# Shaping a minibinder around a glutamate and its aromatic neighbours

Look first at one glutamate. It sits among aromatic rings on our target, an Activator of Hsp90 ATPase-like protein from Chitinophaga, and a loop of our 77-residue minibinder reaches toward it. Every structure and every effect you will see is a computer's prediction, not a measurement.

Here is the target: MRNSTYSIDIKASKHIVWDVLWDEDSYPEWTTVFSQNNHIETNSWEKGSKILFVNGNNDGMVAEIVDIRKENSISFRHLGEVMNGVEDYTTDIAKKVAGSLEAYTLEEFHGITTLTVSIDFDPEYKDYFDKTWPQALQKVKEISEL

And here is the starting binder: RKRKVPPIYPHRWFTRENRELIREFMEAGADSAEEVERFLEEYPDAPVGILNFYLAHAEKEGDEEFAEVLREVIRRR

Folding the sequences together gives this model.
């Protein structure tokens, strides 16, 4: 398992950037480089809550929120795969994803928010993420600065 | 020409559909920009980033001829 970090400076408050990241209208927009029609399903945005990240085909991942400080940071631990809306925790595929971390941090200084994303992944994704994450973050910036 | 399907571990930003696309794409044996684009016409919802995965794999395997084909397709989009 490797880890990479990706950062971008955004001329907007961390309140605005936080809303762009997670709001149901902007979340699918900034994530389109990865998949179409992404959405989030959760009962609660708090530590220990289960959260589903699914695309337009109801495929994706189930995770746990392991830390959240609203408008400052959020961390997810992946637990398994979602296939056609069904959570899977027990197959070899689900077990390979389990335990990987994904974290977002926002730091604001003089009207500029630095967004940093930390991603755990298998080494085969290194070049893919090095190309796709800057595009996704640029989209977050564009939406936030409107 | 058939290419080795890479080992693909799940990730939340690389779905089951993307993994299945990699398998089918590599088994199809496309060797030109036109053949790659014809394959992608069958998958109009394929995410833009999927081509970068193919490109990274071709570069890792030293398949420079195929890497250049993929760079050409990416430039067209």
């Amino acid at each position: 398992m490797r880890n990479s970090t990706y950062s971008i400076d955004i001329k907007a408050s961390k309140h605005i950037v936080w809303d762009v990241l997670w709001d149901e209208d902007s979340y699918p927009e900034w994530t389109t480089v990865f998949s179409q029609n992404n959405h989030i399903e959760t009962n609660s945005w708090e530590k220990g809550s289960k959260i589903l990240f699914v695309n337009g085909n109801n495929d994706g991942m189930v995770a746990e929120i392991v830390d959240i400080r609203k408008e400052n940071s959020i961390s997810f631990r992946h637990l398994g795969e979602v296939m056609n809306g069904v959570e899977d925790y027990t197959t070899d595929i689900a077990k390979k994803v389990a335990g990987s971390l994904e974290a977002y941090t926002l730091e604001e200084f003089h009207g500029i928010t630095t967004l940093t994303v930390s991603i755990d992944f298998d080494p085969e994704y290194k070049d893919y993420f090095d190309k796709t994450w800057p595009q996704a973050l640029q989209k977050v910036k564009e939406i936030s600065e409107l | 020409r058939k290419r080795k399907v890479p080992p693909i571990y799940p990730h939340r930003w690389f779905t089951r559909e993307n993994r299945e696309l990699i398998r089918e794409f590599m088994e199809a044996g496309a060797d030109s920009a036109e053949e790659v684009e014809r394959f992608l016409e069958e998958y109009p919802d394929a995410p833009v980033g999927i081509l970068n995965f193919y490109l990274a794999h071709a570069e890792k395997e030293g398949d420079e001829e195929f890497a250049e084909v993929l760079r050409e397709v990416i430039r067209r989009r």

That glutamate is the target's Glu102, and it meets binder Arg12 and Trp13. Nearby, the binder's first helix faces target Asp59 and Glu81, while its third lies against target Tyr125, Tyr128 and Lys131. Every swap is made in the binder, and each design is compared with the best one so far, which I call the parent sequence.

## The binding loop and its flanking helices

We begin with I8F, at a loop isoleucine that only grazes target Glu124 and Tyr125. For this variant, predicted affinity stays about level. The new ring rests on both residues, but contacts with target Val97 and Glu81 disappear elsewhere, perhaps cancelling the benefit. We keep the parent sequence.

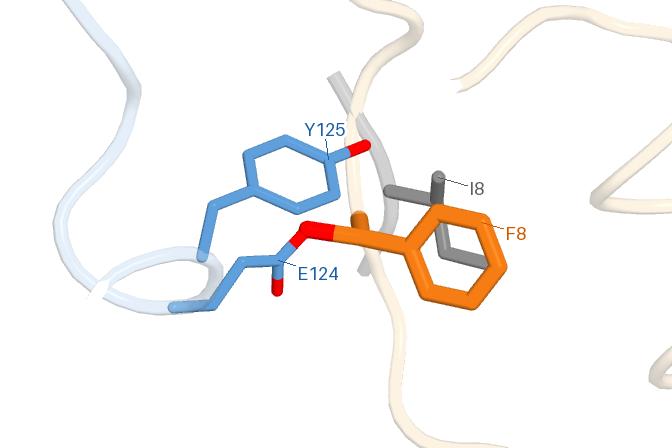
I8F beside target Glu124 and Tyr125, with the old side chain gray, the new one orange and target residues blue. Dashes in these pictures mark polar contacts in a single prediction; some don't hold up in repeat predictions, and the text doesn't count them.

Now take P10H+E17Y+L55I. Binder Pro10 nestles against target Ile93, Lys96 and Val97, Glu17 hydrogen-bonds to target Asn55 and Asn57, and Leu55 brushes target Lys131. Following these swaps, the target is expected to be bound less well. No reliable pose emerges. Losing proline's snug, nonpolar fit may matter, but we cannot separate the three swaps.

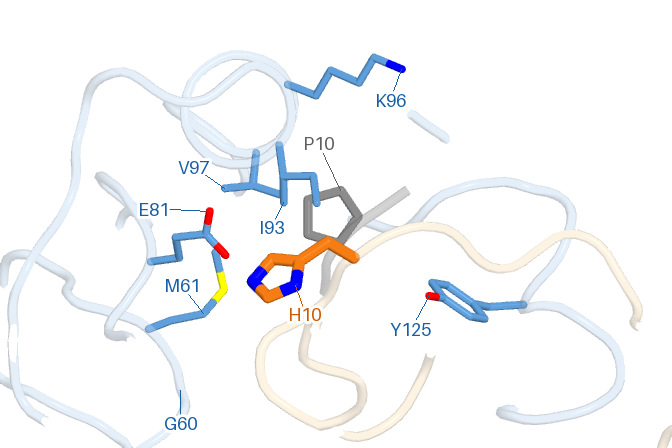
P10H with target residues including Ile93, Lys96 and Val97.

In R12L+F14L+R19M, binder Arg12 starts out salt-bridged to target Glu102, Phe14 lies against target Tyr125 and Tyr128, and Arg19 pairs with target Glu81. Introducing these swaps lowers predicted affinity. The new arrangement is uncertain, though removing two positive charges and a ring plausibly suits this acidic, aromatic surface poorly.

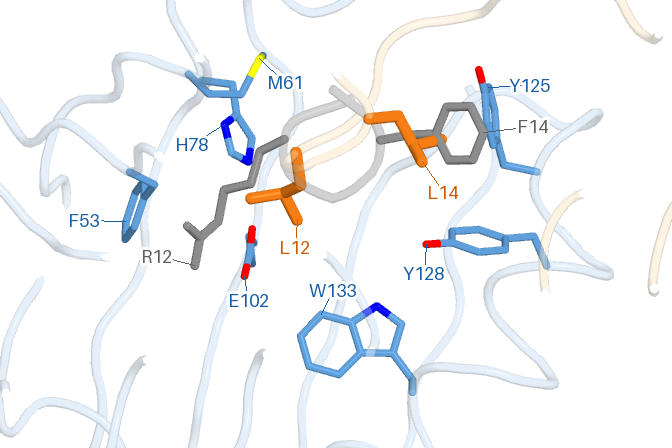
R12L and F14L with target residues including Glu102, Tyr125 and Tyr128.

With E17K+G49Q+A56R, we change the glutamate facing the target's two asparagines, a third-helix glycine whose backbone bonds to that of target Val33, and an alanine resting on target Asp127. The predicted verdict is a loss. There is no dependable structure, so crowding by the larger side chains at binder positions 49 and 56 is only a guess.

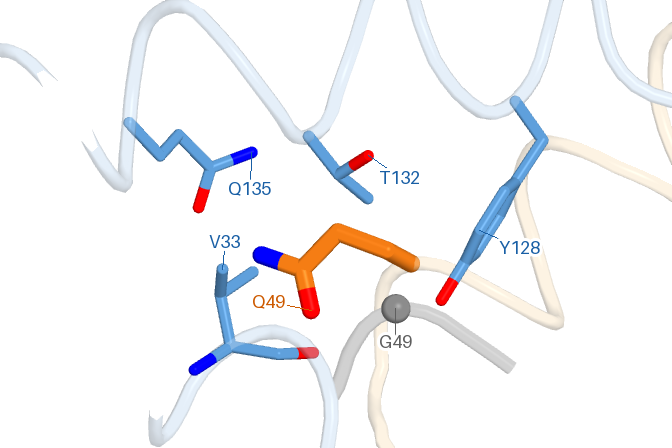
G49Q, laid onto the earlier design's pose, with target Val33, Tyr128, Thr132 and Gln135.

Consider F53M alone. The binder's Phe53, on the third helix, leans on target Tyr125 and Tyr128. After this swap, the binder is predicted to lose affinity. We cannot place the methionine with confidence, but a flexible chain probably matches two tyrosines less well than a flat ring does.

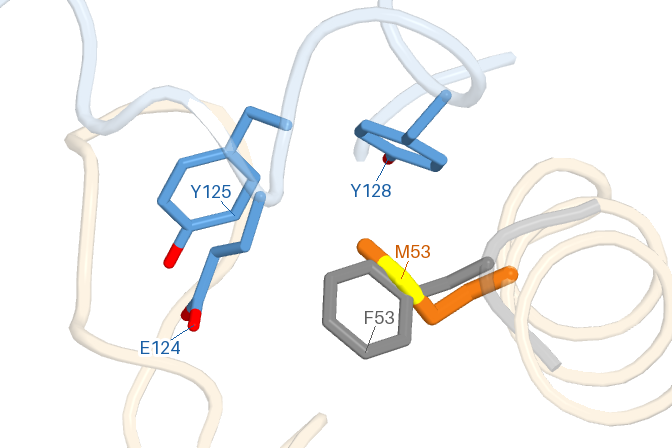
F53M with target Glu124, Tyr125 and Tyr128.

Next comes Y9P+Y43H+V48I. Binder Tyr9 touches target Lys96 and Asp122, with backbone hydrogen bonds to target Glu124 and Tyr125. Binder Tyr43 has no steady partner on the target, and Val48 skims target Val33. When these swaps are introduced, the modelled complex is tighter, and this becomes the parent sequence.

The new Pro9 lies against target Asp122, Glu124 and Tyr125, while Ile48 meets target Ser35 and makes a backbone hydrogen bond to target Gln36. Proline may stiffen the loop and isoleucine may improve the fit, but no single swap can take the credit.

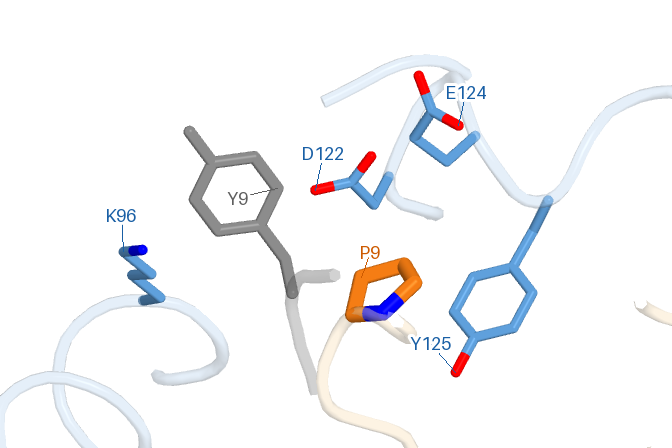
Y9P with target Lys96, Asp122, Glu124 and Tyr125.

## The loops, from rim to centre

P6F changes a loop proline that only just reaches target Glu124. For this variant, predicted affinity falls. With no trustworthy pose and so little contact beforehand, the contacts do not explain why.

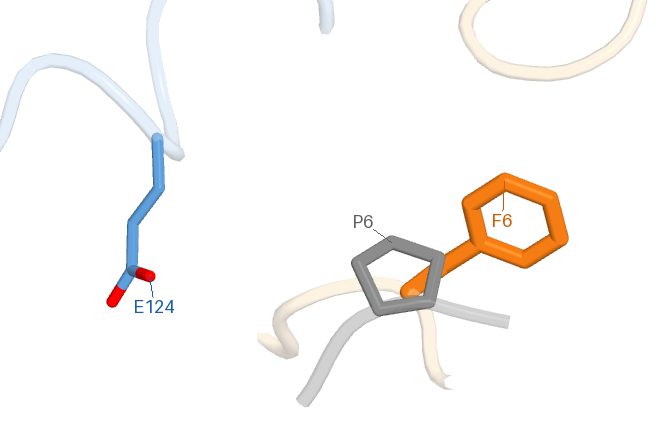
P6F with target Glu124.

A46F sits in the loop before the third helix, where the alanine makes a backbone hydrogen bond to target Gln36. Following this swap, the target is expected to be bound far less well. The geometry is unresolved; perhaps a bulky ring disturbs the loop's shape.

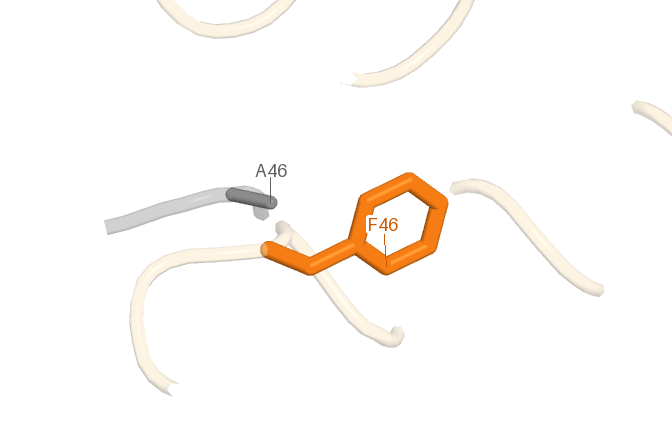
A46F, with no target residue close enough to be drawn.

R12H+F14Y+P44E changes the arginine paired with target Glu102, the phenylalanine against target Tyr125 and Tyr128, and a proline with a backbone bond to target Gln36. Introducing them sharply reduces predicted affinity, and the binder's placement is unclear. Histidine is shorter than arginine and mostly neutral, so a lost salt bridge is one suspect, though the other swaps may contribute.

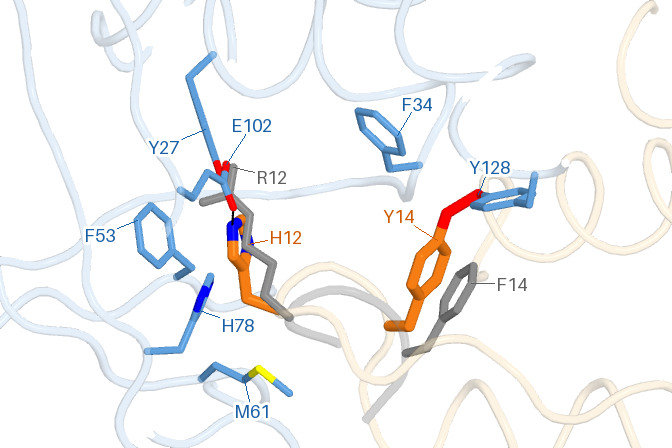
R12H and F14Y with target residues including His78, Glu102 and Tyr128.

H11G removes a loop side chain that sits against target Tyr125 and Phe129. The computed verdict is a loss. Glycine makes no steady contact, and the neighbours rearrange: binder Pro9 loses contacts while Pro7, Ile8 and Pro10 gain them. The histidine probably both fills space and holds the loop in register.

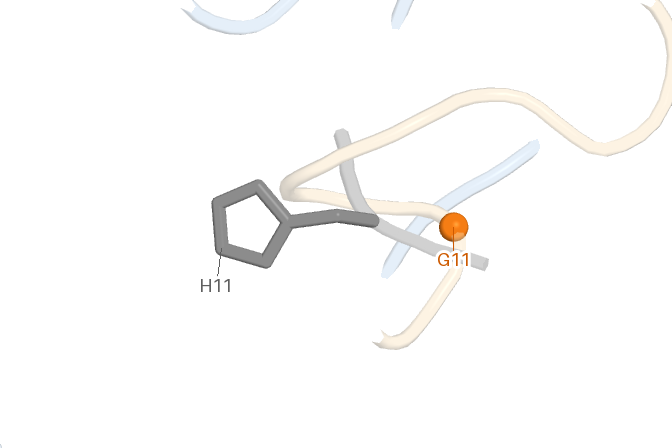
H11G, with the old binder laid onto the new pose and no target residue close enough to be drawn.

## Along the target's acidic patches

K60R changes a third-helix lysine that forms a salt bridge with target Asp127. After this swap, the binder is expected to roughly match the parent sequence in affinity. Arginine reaches both Glu124 and Asp127 on the target, but an extra salt bridge may be worth little where water competes. Lysine stays.

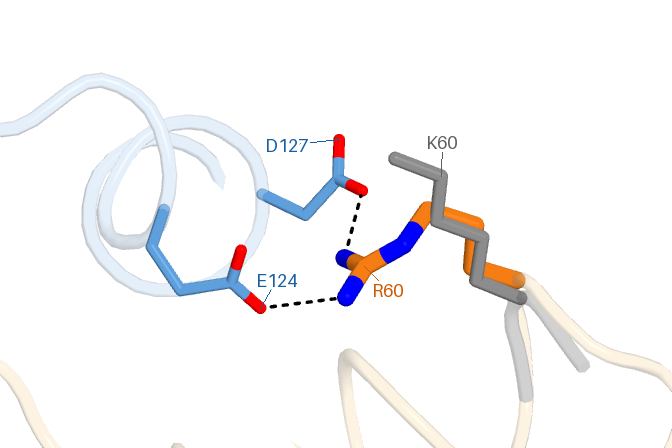
K60R with target Glu124 and Asp127.

H11E returns us to the histidine against target Tyr125 and Phe129. When glutamate is introduced, the predicted complex is weaker. No convincing pose appears, but glutamate, like glycine, lacks the ring that these aromatic neighbours seem to prefer.

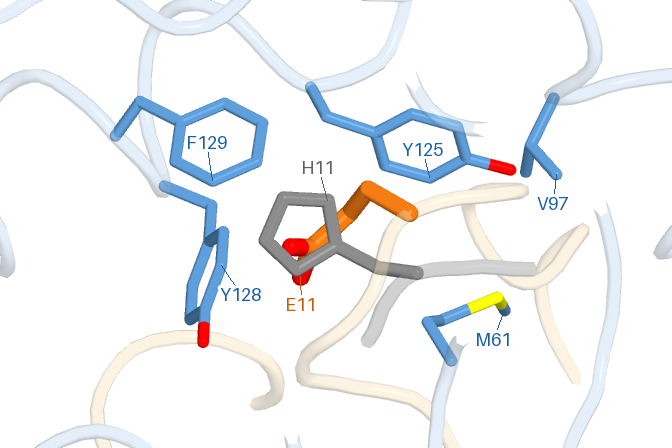
H11E with target residues including Tyr125, Tyr128 and Phe129.

In R19P+P44D+F53M, binder Arg19 starts in light contact with target Ile93, Pro44 has its backbone bond to target Gln36, and binder Phe53 rests on the target's tyrosine pair. For this variant, predicted affinity falls steeply, with no firm structure to inspect. F53M was already unfavorable alone, and a proline in the first helix may add strain.

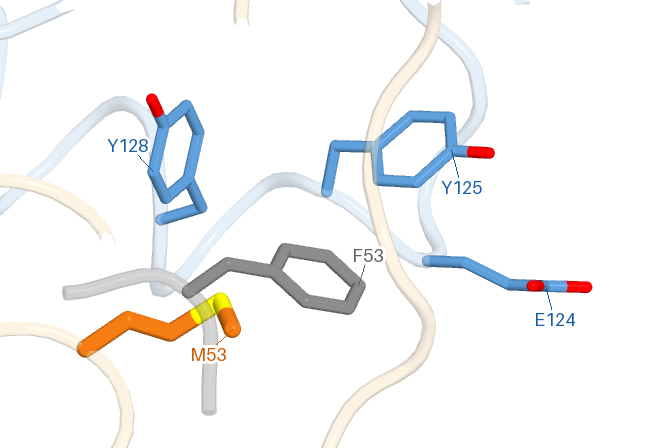
F53M with target Glu124, Tyr125 and Tyr128.

T15R alters a loop threonine lying against target Gly60. Following this swap, the target is predicted to be held less tightly. Arginine keeps that contact and even adds a salt bridge to target Glu81. However, binder Pro9 loses target Asp122 and Glu124, and Pro10 loses target Val97, so the new pairing may pull the loop out of place.

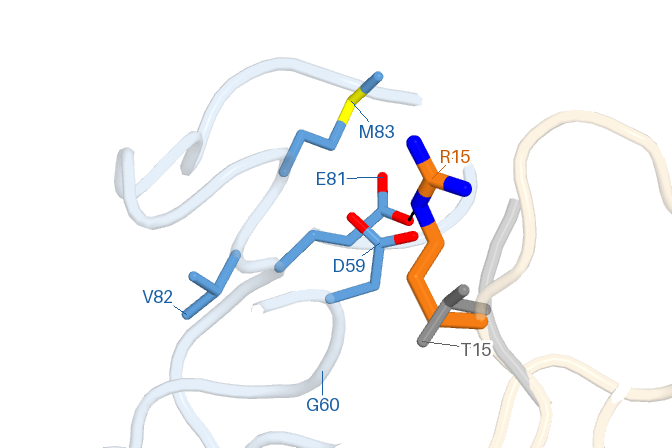
T15R with target residues including Asp59, Gly60 and Glu81.

A56P changes the third-helix alanine that touches target Asp127 and Tyr128. Introducing proline decreases predicted affinity. The pose is uncertain, but proline lacks the backbone hydrogen a helix relies on, and it probably distorts this one.

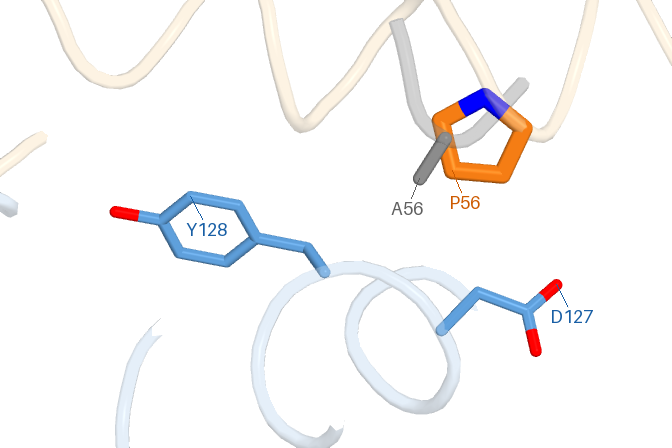
A56P with target Asp127 and Tyr128.

T15I revisits the threonine against target Gly60. The predicted verdict is a large gain, and we carry it forward as the parent sequence. Isoleucine itself only brushes target Asn55 and Asp59, which hardly explains the effect. Elsewhere, binder His11 regains target Asp120 and Phe121, and Trp13 hydrogen-bonds to target Glu102, although some contacts with target Ser35 and Gln36 go. A branched, nonpolar side chain may seat the loop better than either threonine or arginine.

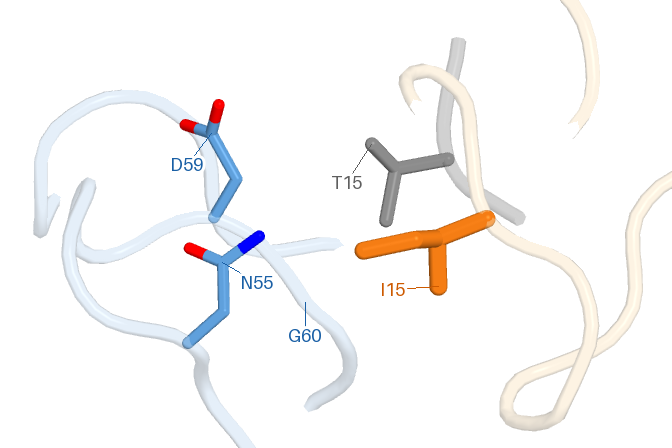
T15I with target Asn55, Asp59 and Gly60.

## The face of the third helix

G49M puts a side chain on the glycine whose backbone bonds to that of target Val33. After this swap, the binder is expected to show a large loss in affinity. Methionine touches target Phe34, but the backbone bond disappears, as does the bond from binder Trp13 to target Glu102. Bulk here probably wedges the chains apart, which would also fit the earlier design containing G49Q.

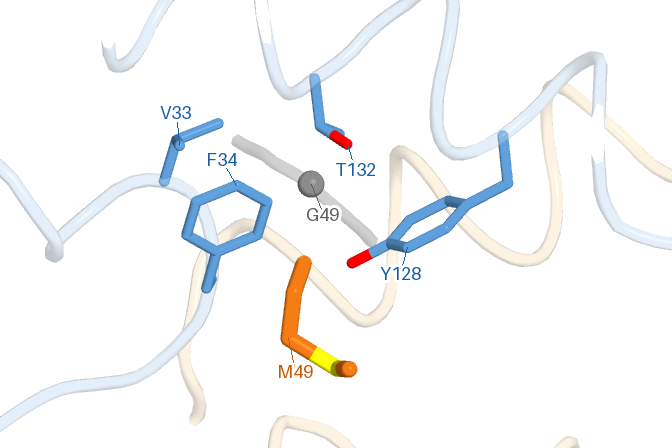
G49M with target Val33, Phe34, Tyr128 and Thr132.

E59Y replaces the glutamate paired with target Lys131. When tyrosine is introduced, the modelled complex is much weaker. The ring finds no steady partner, binder Asn52 loses its hydrogen bonds to target Thr132 and Gln135, and Leu55 leaves target Lys131. The salt bridge seems to pin this stretch of helix.

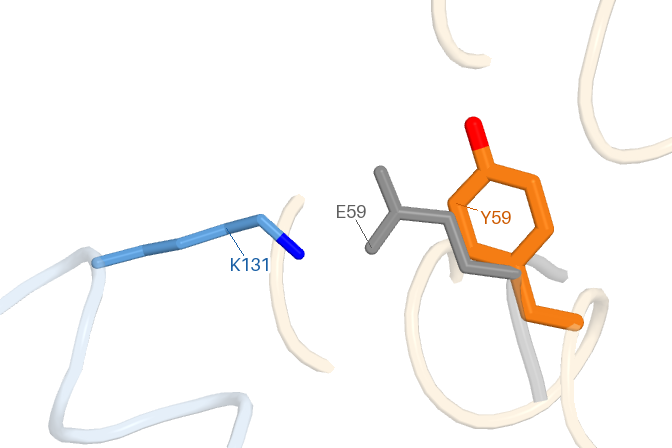
E59Y with target Lys131.

F53Y adds a hydroxyl to the binder ring that lies on target Tyr125 and Tyr128. For this variant, predicted affinity rises, and we keep the swap. Tyrosine holds both contacts and adds a hydrogen bond to target Glu124, while binder Arg19 pairs again with target Glu81. Set beside F53M, this suggests that the site prefers a ring and rewards a polar tip.

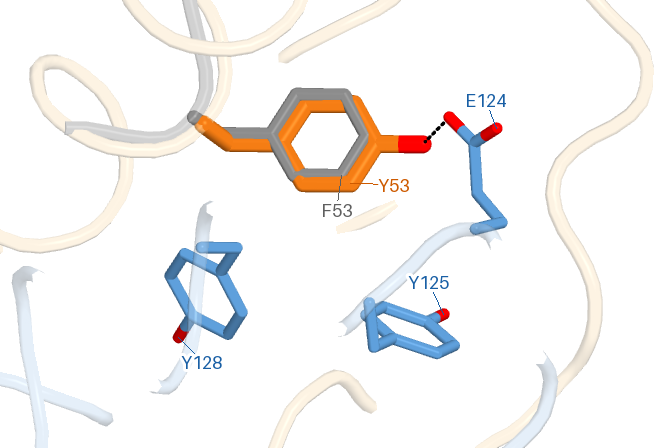
F53Y with target Glu124, Tyr125 and Tyr128.

## The whole interface

Our best design carries Y9P+T15I+Y43H+V48I+F53Y. It is predicted to bind far better than the start, and its interface is modelled with confidence.

Here is its sequence: RKRKVPPIPPHRWFIRENRELIREFMEAGADSAEEVERFLEEHPDAPIGILNYYLAHAEKEGDEEFAEVLREVIRRR

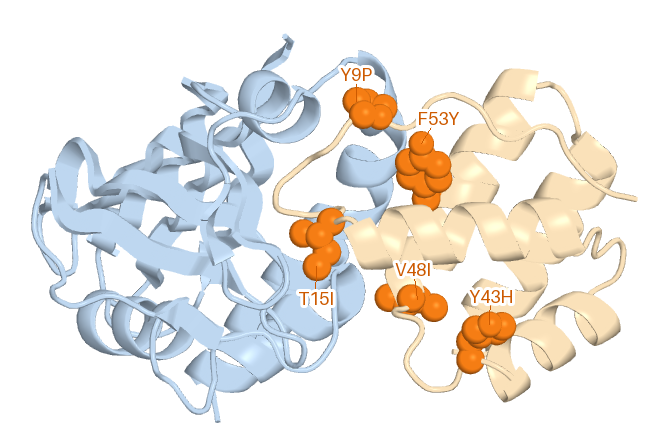
The whole final complex, with the target pale blue, the binder pale orange and side chains that differ from the start as orange spheres.

So what does this target want? In the binder's loop, the predictions favor a ring at His11 and a branched, nonpolar Ile15. They retain positive Arg12 and aromatic Trp13 at target Glu102, flanked by compact Pro10 and aromatic Phe14, although none of these four is tested alone. Binder Pro9, His43 and Ile48 are favored as a group.

On the binder's third helix, the predictions favor tiny Gly49 against the target's backbone, aromatic Tyr53 on the tyrosine pair, helix-friendly Ala56, and negative Glu59 facing target Lys131. They argue against bulk at binder positions 6, 46 and 49, against proline within the contacting helices, and against adding a salt bridge at the expense of the loop's fit.